Side-chain swaps in a minibinder against a bacterial DUF721 domain-containing protein

The starting design is an 88-residue helical minibinder that lays three of its helices against the helices of a bacterial DUF721 domain-containing protein. All structures here are computed, and each change in binding reflects a prediction model's assessment of the interface rather than a measurement.

Target sequence: MLRKAKLKKLKPLGNFLPDVLHKMGLAERLIEQKAVMLWSKAVGKEIRKQTVANRIEKGVLFVAVSNPVWMNELTYLKSKIIKQLNDLIGAKVVKDIKFYLK

Starting design: QSIAAIIYEYIYELLYENPALYRRLRRRMRRNNLPPPIPEIDPLELLRILIQIILDKEDEEDEDDAFEVDEEDKEILFQFLVLYRALV

Structure prediction before any mutation:
């Protein structure tokens, strides 16, 4: 069952939230959170099963890797992944990726 | 009205509009041993899981359990995640 009137009342949240985030100084945090969570989309299904992006600090995305076999391949793909990720974010946020074994 | 209550209300309406998204959420919750009632899940974890389900689905061509979440709703979920994290 679709509740058009109720959902329509909730849509203005999209206009209100950016102002709240801006006033709280969280605009950069939003972009950083997108970098972390868009990792899975940037690398595709196979790689995301073996990896977890944890955080970004000063443009460096930290990615845990569960299988050492993937370390060499991911390092080779690093620059391509950075480009894909920044394209998805819509800004040049990610400067480097640090892979580590978990 | 608390920020957590606002987040839950928005998510309930989104899930009501997207039954397939709700079913995927329930499956992900069971795999992670999370409690079945949504109000018992910390909003930060709920938002993370929900966003991840939406992002993963965009890369898949699973036609049996299709759902659509527009770009505005995805943006609102990211905004809630960042806001909630900053407040707690």
């Amino acid at each position: 069952m679709l509740r058009k009137a109720k959902l329509k009342k909730l849509k203005p949240l999209g206009n209100f939230l950016p102002d709240v985030l801006h006033k709280m100084g969280l605009a950069e945090r939003l972009i950083e959170q997108k970098a972390v969570m868009l990792w899975s989309k940037a690398v595709g299904k196979e790689i995301r099963k073996q990896t977890v992006a944890n955080r970004i600090e000063k443009g460096v995305l930290f990615v845990a890797v569960s299988n050492p076999v993937w370390m060499n391949e991911l390092t080779y793909l690093k620059s391509k992944i950075i480009k894909q990720l920044n394209d998805l974010i819509g800004a040049k946020v990610v400067k480097d990726i640090k892979f580590y074994l978990k | 009205q608390s920020i957590a209550a606002i987040i839950y209300e928005y998510i309930y309406e989104l899930l009501y509009e997207n039954p397939a998204l709700y079913r995927r959420l329930r499956r992900r919750m069971r795999r992670n041993n999370l409690p079945p009632p949504i109000p018992e899940i910390d909003p930060l974890e709920l938002l993370r899981i929900l966003i991840q389900i939406i992002l993963d689905k965009e890369d898949e061509e699973d036609e049996d359990d299709a759902f659509e979440v527009d770009e505005e709703d995805k943006e609102i979920l990211f905004q809630f995640l960042v806001l909630y994290r900053a407040l707690v």

Binder helix 1 lies along the target's N-terminal stretch, from Met1 to Leu13. Helix 3 meets target Met37, Leu38, Ser40, Lys41 and Arg48. Helix 4 covers the largely hydrophobic surface between them, from target Leu13 to Met37, with acidic side chains reaching target Lys11 and Lys34. Every swap is in the binder, and each variant is built on the working design, meaning the best so far.

1. The swap is Leu55 to Val in helix 3, where leucine rests against target Met37 and Leu38. The variant outperforms the starting design in silico and becomes the working design. Valine keeps only Leu38, while binder Arg48 and Gln52 settle against target Met37, with Gln52 also hydrogen bonding to its backbone. The shorter side chain may let its neighbours approach more closely.

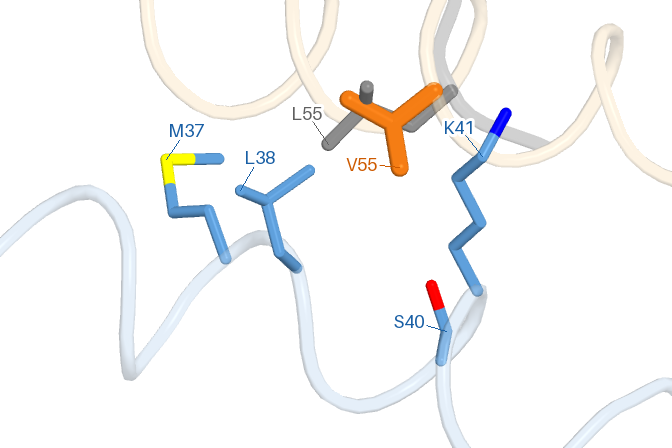
Leu55 to Val beside target Met37, Leu38, Ser40 and Lys41, with the old side chain gray, the new one orange and target residues blue. These views use one predicted model apiece and draw its polar contacts as dashes; the discussion ignores those that don't recur across predictions.

2. Arg85 to Glu reverses the charge of a helix 4 residue that hydrogen bonds to target Gln33. The modelled interaction gets stronger, and Glu85 joins Val55 in the working design. Glutamate forms a salt bridge with target Arg29. Replacing a like charge with an opposite one probably outweighs the packing lost elsewhere, including that of binder Leu81 against target Gln33.

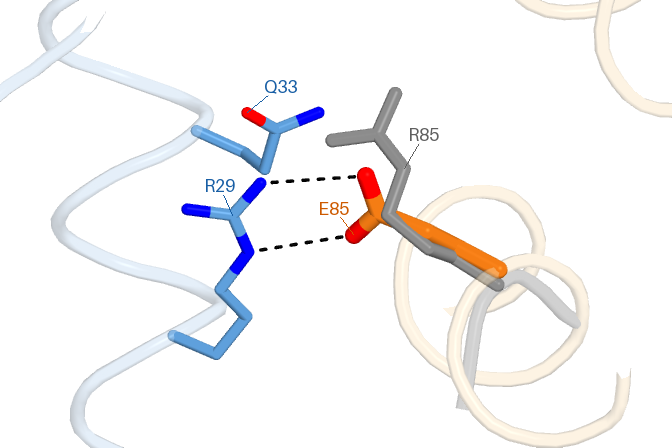
Arg85 to Glu, with target Arg29 and Gln33.

3. Val82 to Tyr alters a helix 4 residue nestled among target Leu26, Arg29, Leu30 and Gln33. This variant underperforms the working design in silico by a wide margin and is dropped. The model cannot place the binder reliably, plausibly because the ring is too large for this pocket.

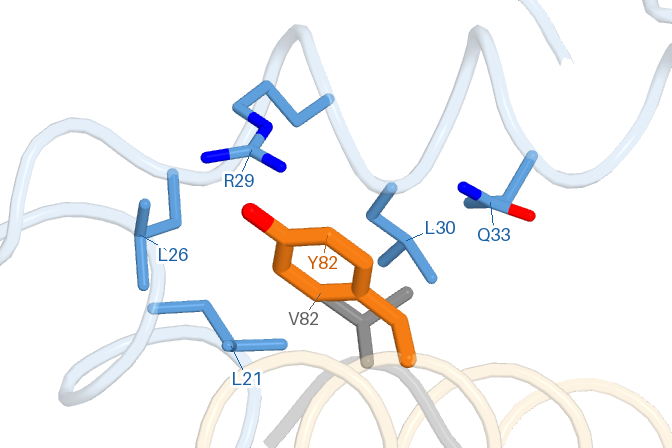
Val82 to Tyr among target Leu21, Leu26, Arg29, Leu30 and Gln33.

4. Glu13 to Asp, Asp56 to Leu, Glu72 to Met and Leu83 to Gln come together. Glu13 pairs with target Arg3, Asp56 bonds to target Ser40 and Arg48, Glu72 grazes target Lys11 and Gly14, and Leu83 covers target Leu21 and Met24. The modelled interaction gets much weaker, so none is kept. No dependable arrangement emerges. Making a polar contact hydrophobic and a hydrophobic one polar could both hurt, but the effects cannot be separated.

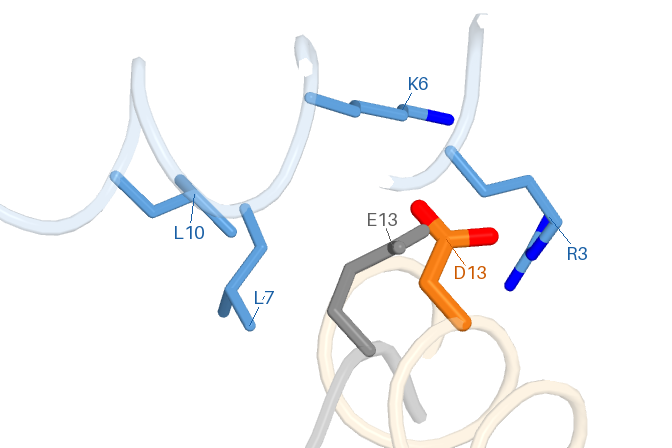
Glu13 to Asp, overlaid on the working design's pose near target Arg3, Lys6, Leu7 and Leu10.

5. Asp56 to Asn removes a helix 3 charge that pairs with target Arg48, at a residue that also hydrogen bonds to target Ser40. The modelled interaction is about unchanged, and Asp56 stays. Asparagine hydrogen bonds to both residues and to the backbone of target Lys41, which apparently makes up for the salt bridge.

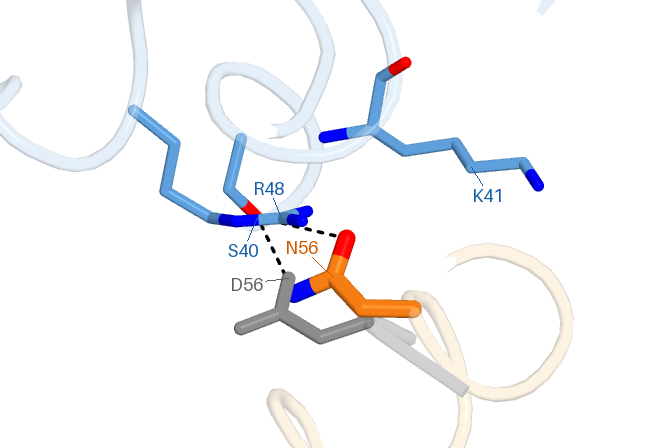
Asp56 to Asn, with target Ser40, Lys41 and Arg48.

6. This variant combines Asn33 to Gly, Glu71 to Asp, Asp73 to Thr and Val88 to Ala. Only Asp73, in helix 4, has a steady partner, target Lys11. The variant roughly matches the working design in silico and is not adopted. Thr73 replaces the salt bridge with a hydrogen bond, and the other positions still make no lasting contact, which likely explains the tie.

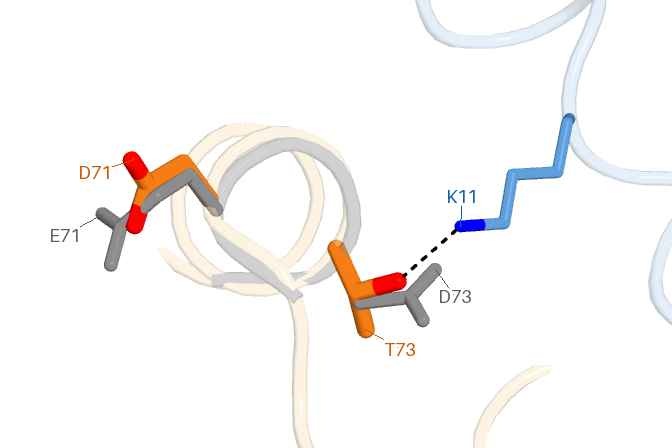
Asp73 to Thr and Glu71 to Asp, with target Lys11.

7. Arg31 to Ala trims a helix 2 residue with no persistent target contact. The modelled interaction holds about level, leaving the working design as it is. Alanine makes no contact either, as expected away from the interface.

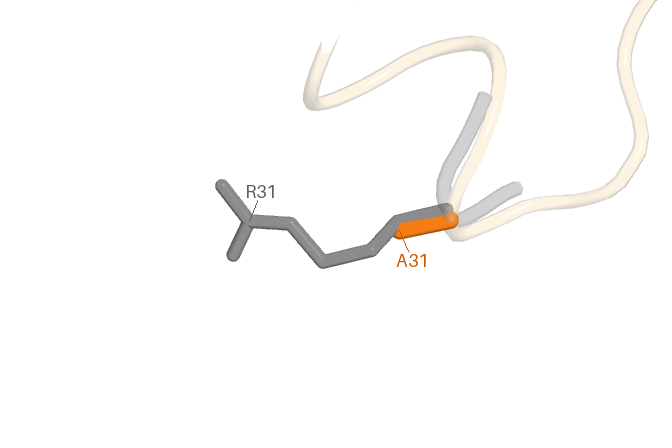
Arg31 to Ala, with no target residue near enough to draw.

8. Gln79 to Met changes a helix 4 residue lying against target Leu17, Pro18, Leu21 and Leu30. The two designs perform about equally in silico, and Gln79 remains. Methionine touches the same residues, suggesting that a long, uncharged side chain suffices and extra hydrophobicity adds little.

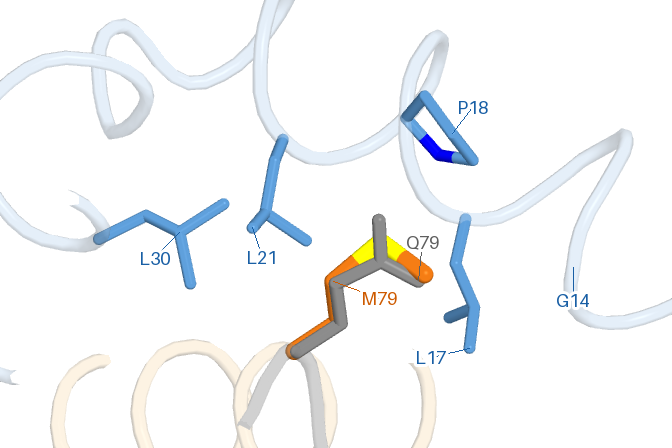
Gln79 to Met among target Gly14, Leu17, Pro18, Leu21 and Leu30.

9. The swaps are Ile51 to Met, Asp59 to Lys, Glu61 to Tyr and Ile76 to Leu. Ile51 touches target Met37, Asp59 pairs with target Arg48, Ile76 sits over target Gly14, and Glu61 has no steady partner. The modelled interaction gets weaker, and the set is discarded. Met51 keeps its contact and Tyr61 gains none, while Lys59 turns to target Lys41 and Leu76 shifts to target Leu13. Losing a salt bridge and adding positive charge beside a basic patch is a plausible cause, though it is not isolated.

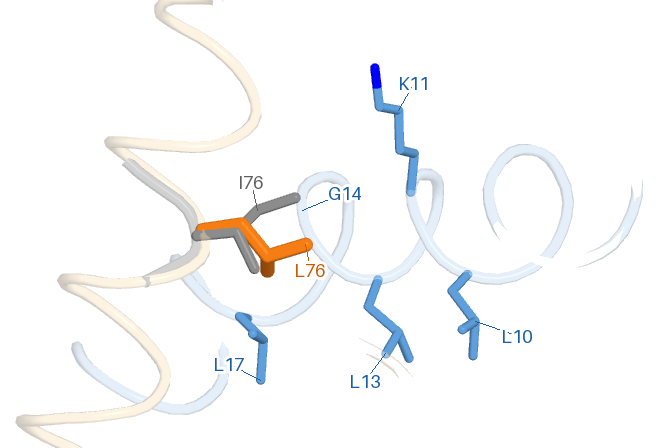
Ile76 to Leu near target Leu10, Lys11, Leu13, Gly14 and Leu17.

10. Glu9 to Asp shortens a helix 1 residue that only brushes target Leu10 in the working design. Little changes in the modelled interaction, and Glu9 is retained. Aspartate just skims target Leu7 and Leu10, so this seems to exchange one marginal contact for another.

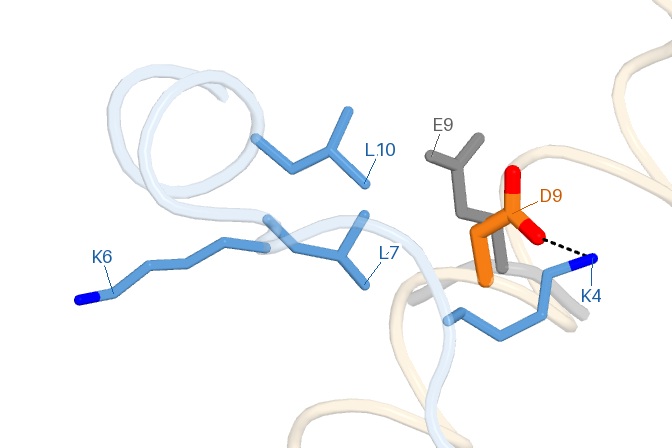
Glu9 to Asp near target Lys4, Lys6, Leu7 and Leu10.

11. Val82 to Met puts a flexible chain where valine meets target Leu26, Arg29, Leu30 and Gln33. In silico the variant greatly underperforms, so valine stays. Methionine keeps those contacts and also reaches target Leu21, but binder Gln79 loses target Leu30 and Glu85 loses its salt bridge to target Arg29. The added length probably disturbs the fit of its neighbours.

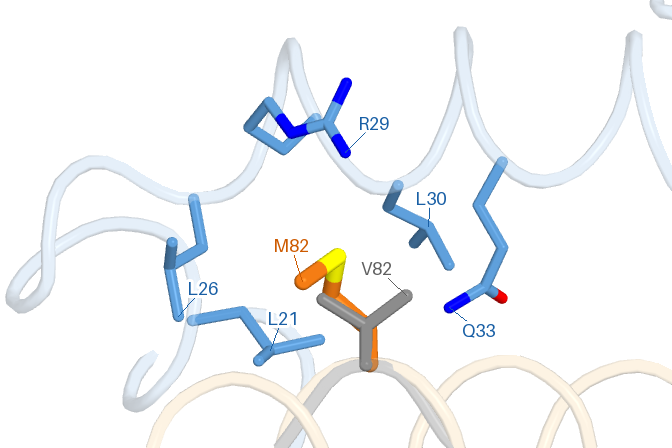
Val82 to Met among target Leu21, Leu26, Arg29, Leu30 and Gln33.

12. Asp73 to Thr now appears alone, replacing a salt bridge partner of target Lys11. The modelled interaction stays much the same, and the swap is not carried forward. This time threonine has no lasting contact, while binder Glu13 gains a salt bridge to target Lys6. The Asp73 bridge looks dispensable, perhaps because other acidic residues lie nearby.

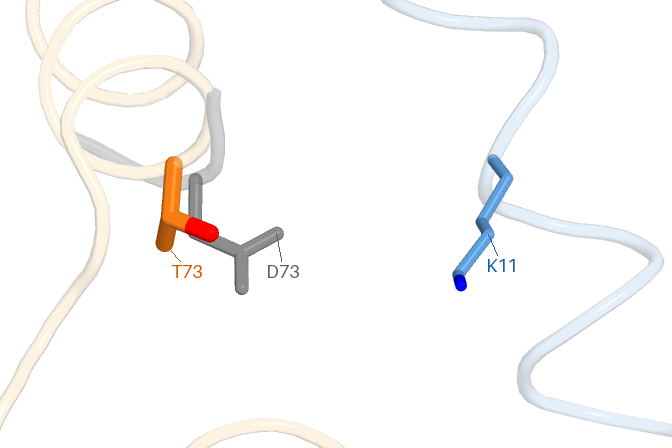
Asp73 to Thr, with target Lys11.

13. Asp56 to Phe places an aromatic ring where aspartate bonds to target Ser40 and Arg48. The variant underperforms in silico and is set aside. Phenylalanine leans on both residues without polar bonds, and binder Gln52 loses its hydrogen bonds to target Ser40 and the Met37 backbone. Since asparagine is tolerated, hydrogen bonding and modest size seem to matter more here than charge.

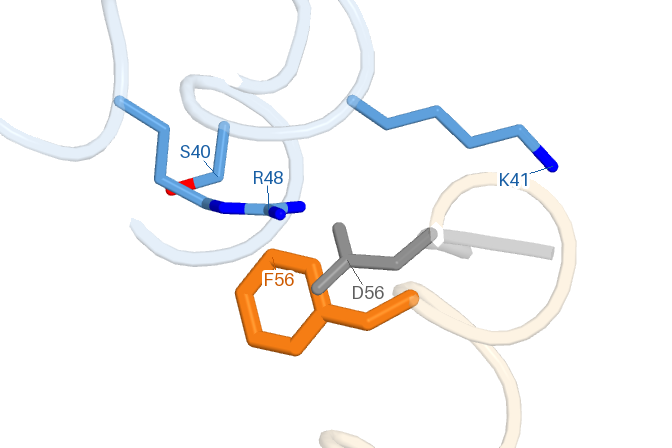
Asp56 to Phe, with target Ser40, Lys41 and Arg48.

14. Glu9 to Ser and Glu13 to Ser accompany Asp56 to Tyr and Val82 to Ile. Glu9 brushes target Leu10, Glu13 contacts target Arg3, Lys6, Leu7 and Leu10, Asp56 bonds to target Ser40 and Arg48, and Val82 fills the pocket by target Leu26 and Leu30. The modelled interaction becomes far weaker, and the working design stands. The serines make little or no contact, Tyr56 touches only target Ser40, and binder Gln52 again loses its hydrogen bonds. Ile82 keeps valine's partners. Several losses may add up, with no single swap clearly responsible.

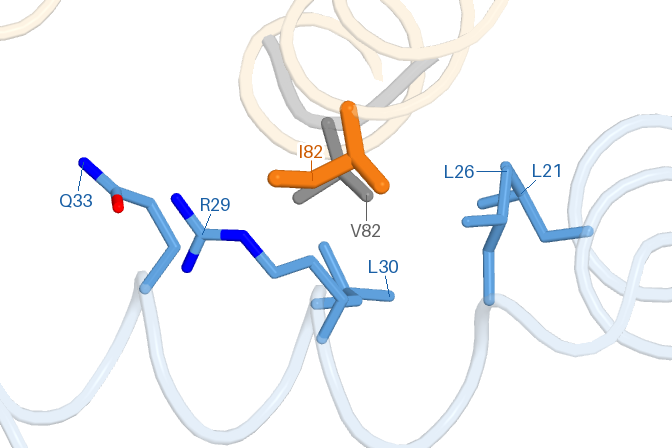
Val82 to Ile among target Leu21, Leu26, Arg29, Leu30 and Gln33.

15. Phe78 to Gln replaces a helix 4 ring that lies against target Lys34 and Met37. The variant underperforms sharply in silico, and Phe78 is kept. The binder's placement becomes uncertain. A polar amide probably cannot replace the broad hydrophobic face that covers the methionine and the lysine's carbon chain.

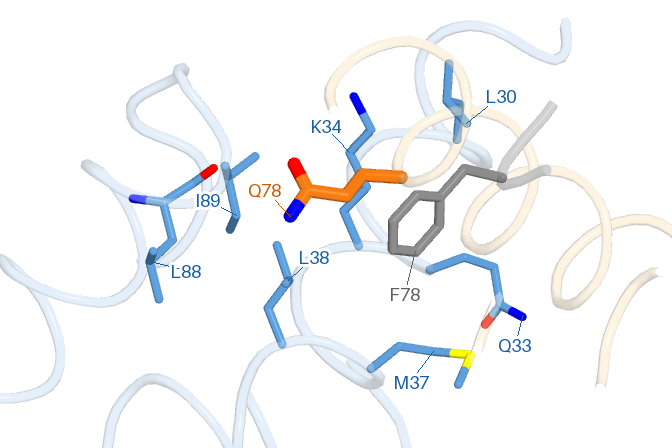
Phe78 to Gln, overlaid on the working design's pose near target Leu30, Gln33, Lys34, Met37 and Leu38.

16. Here the swaps are Ile51 to Gln, Asp56 to Val, Phe80 to Tyr and Leu87 to Ala. Ile51 touches target Met37, Asp56 bonds to target Ser40 and Arg48, Phe80 covers target Leu13 and Leu17, and Leu87 grazes target Met24. A much weaker modelled interaction rules the set out. Without a trustworthy structure, the cause stays open between lost hydrogen bonds at position 56 and poorer hydrophobic packing at the others.

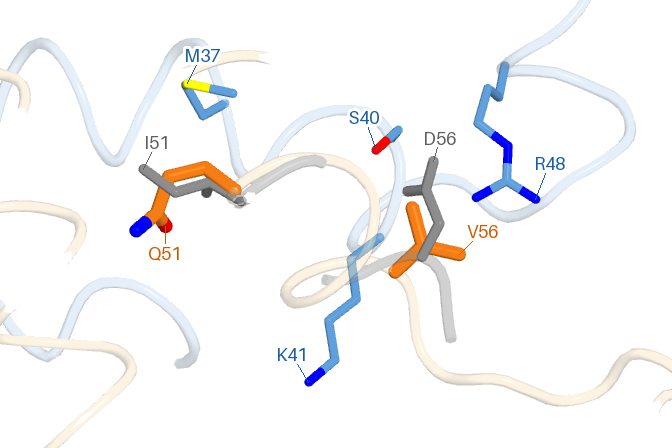
Asp56 to Val and Ile51 to Gln, overlaid on the working design's pose near target Met37, Ser40, Lys41 and Arg48.

17. Tyr16 to Arg, Glu61 to Asp, Gln79 to Asp and Glu85 to Leu are combined. Tyr16 rests on target Arg3, Glu61 lacks a steady partner, Gln79 covers the patch around target Leu21, and Glu85 pairs with target Arg29. The variant underperforms heavily in silico and is dropped. Its docking is unreliable, but arginine facing arginine, a charge among leucines and a lost salt bridge could each contribute.

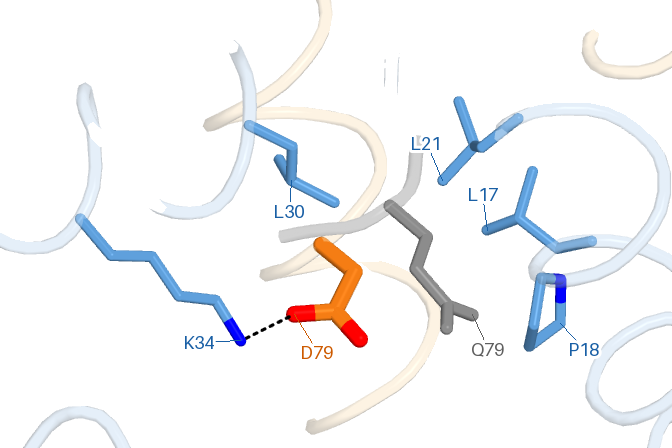
Gln79 to Asp near target Leu17, Pro18, Leu21, Leu30 and Lys34.

18. This variant carries Glu17 to Gln, Glu58 to Tyr, Asp59 to Tyr and Ile76 to Met. Glu17 touches target Leu7, Glu58 currently has no stable contact, Asp59 pairs with target Arg48, and Ile76 lies over target Gly14. The modelled interaction gets far weaker, and nothing is adopted. No clear binding geometry is predicted. Removing acidic groups that face a basic target may be costly, as may the added bulk.

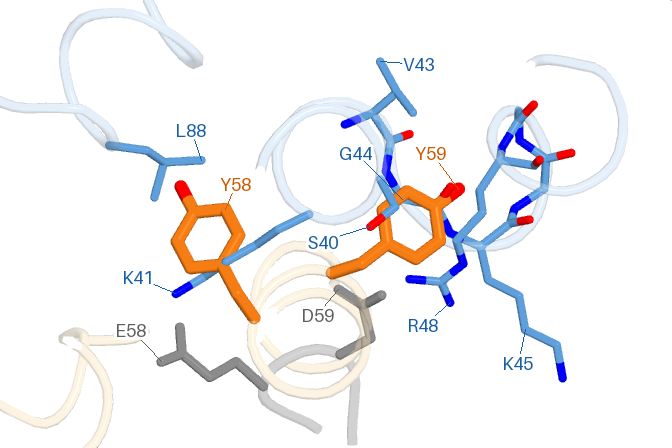
Glu58 to Tyr and Asp59 to Tyr, overlaid on the working design's pose near target Ser40, Lys41, Gly44, Lys45 and Arg48.

19. Met29 to Leu, Asp56 to Asn, Lys57 to Ala and Phe80 to Leu come together. Met29 and Lys57 have no steady partners, Asp56 bonds to target Ser40 and Arg48, and Phe80 covers target Leu13 and Leu17. The variant outperforms the working design in silico, and all four swaps are kept. Asn56 hydrogen bonds to target Ser40, Arg48 and the Lys41 backbone, Leu80 retains only target Leu17, and Leu29 and Ala57 make no lasting contact. Binder Tyr10 gains target Leu7, and binder Arg48 returns to target Met37. Asn56 alone is neutral, so the gain presumably involves the other swaps, but the contacts do not show which.

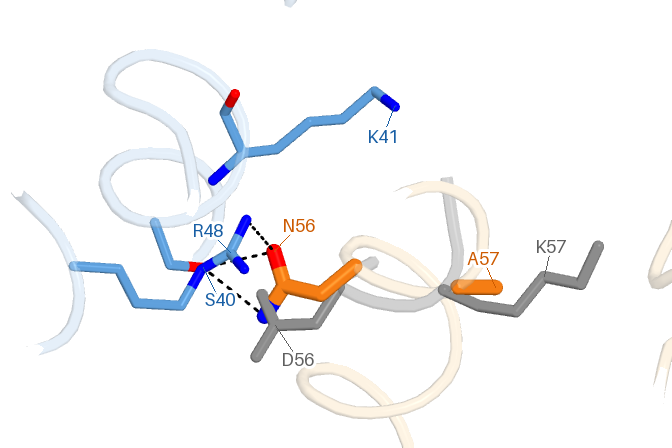
Asp56 to Asn and Lys57 to Ala, with target Ser40, Lys41 and Arg48.

Variant 19 is the best overall. It carries Met29 to Leu, Leu55 to Val, Asp56 to Asn, Lys57 to Ala, Phe80 to Leu and Arg85 to Glu. It far outperforms the starting design in silico, and its interface is predicted with confidence.

Final design: QSIAAIIYEYIYELLYENPALYRRLRRRLRRNNLPPPIPEIDPLELLRILIQIIVNAEDEEDEDDAFEVDEEDKEILFQLLVLYEALV

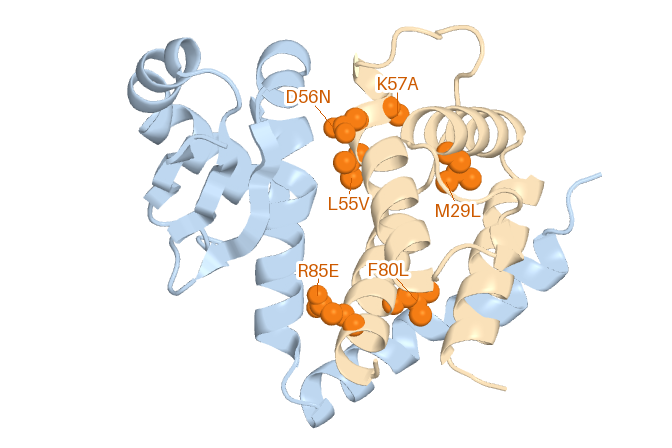
The whole final complex, with the target pale blue, the binder pale orange and side chains that differ from the start as orange spheres.

Against this target, the predictions favor a closely fitted hydrophobic centre bordered by acidic and hydrogen-bonding residues. On binder helix 4, that means a hydrophobic ring at 78, a compact valine at 82 and a long, uncharged glutamine or methionine at 79. Leucines at 80, 83 and 87 complete the packing, though none is tested alone. On helix 3, the predictions favor valine over leucine at 55 and a small hydrogen-bonding side chain, asparagine or aspartate, at 56, alongside Gln52.

At the border, glutamate at 85 is favored opposite target Arg29, and Asp59 opposite target Arg48 looks worth keeping, although that evidence comes from combined swaps. Binder positions 9, 31 and 73 tolerate the swaps tried. The predictions disfavor long or bulky side chains at 82, a polar replacement at 78, a hydrophobic ring at 56 and, less certainly, positive charge facing the target's lysines and arginines.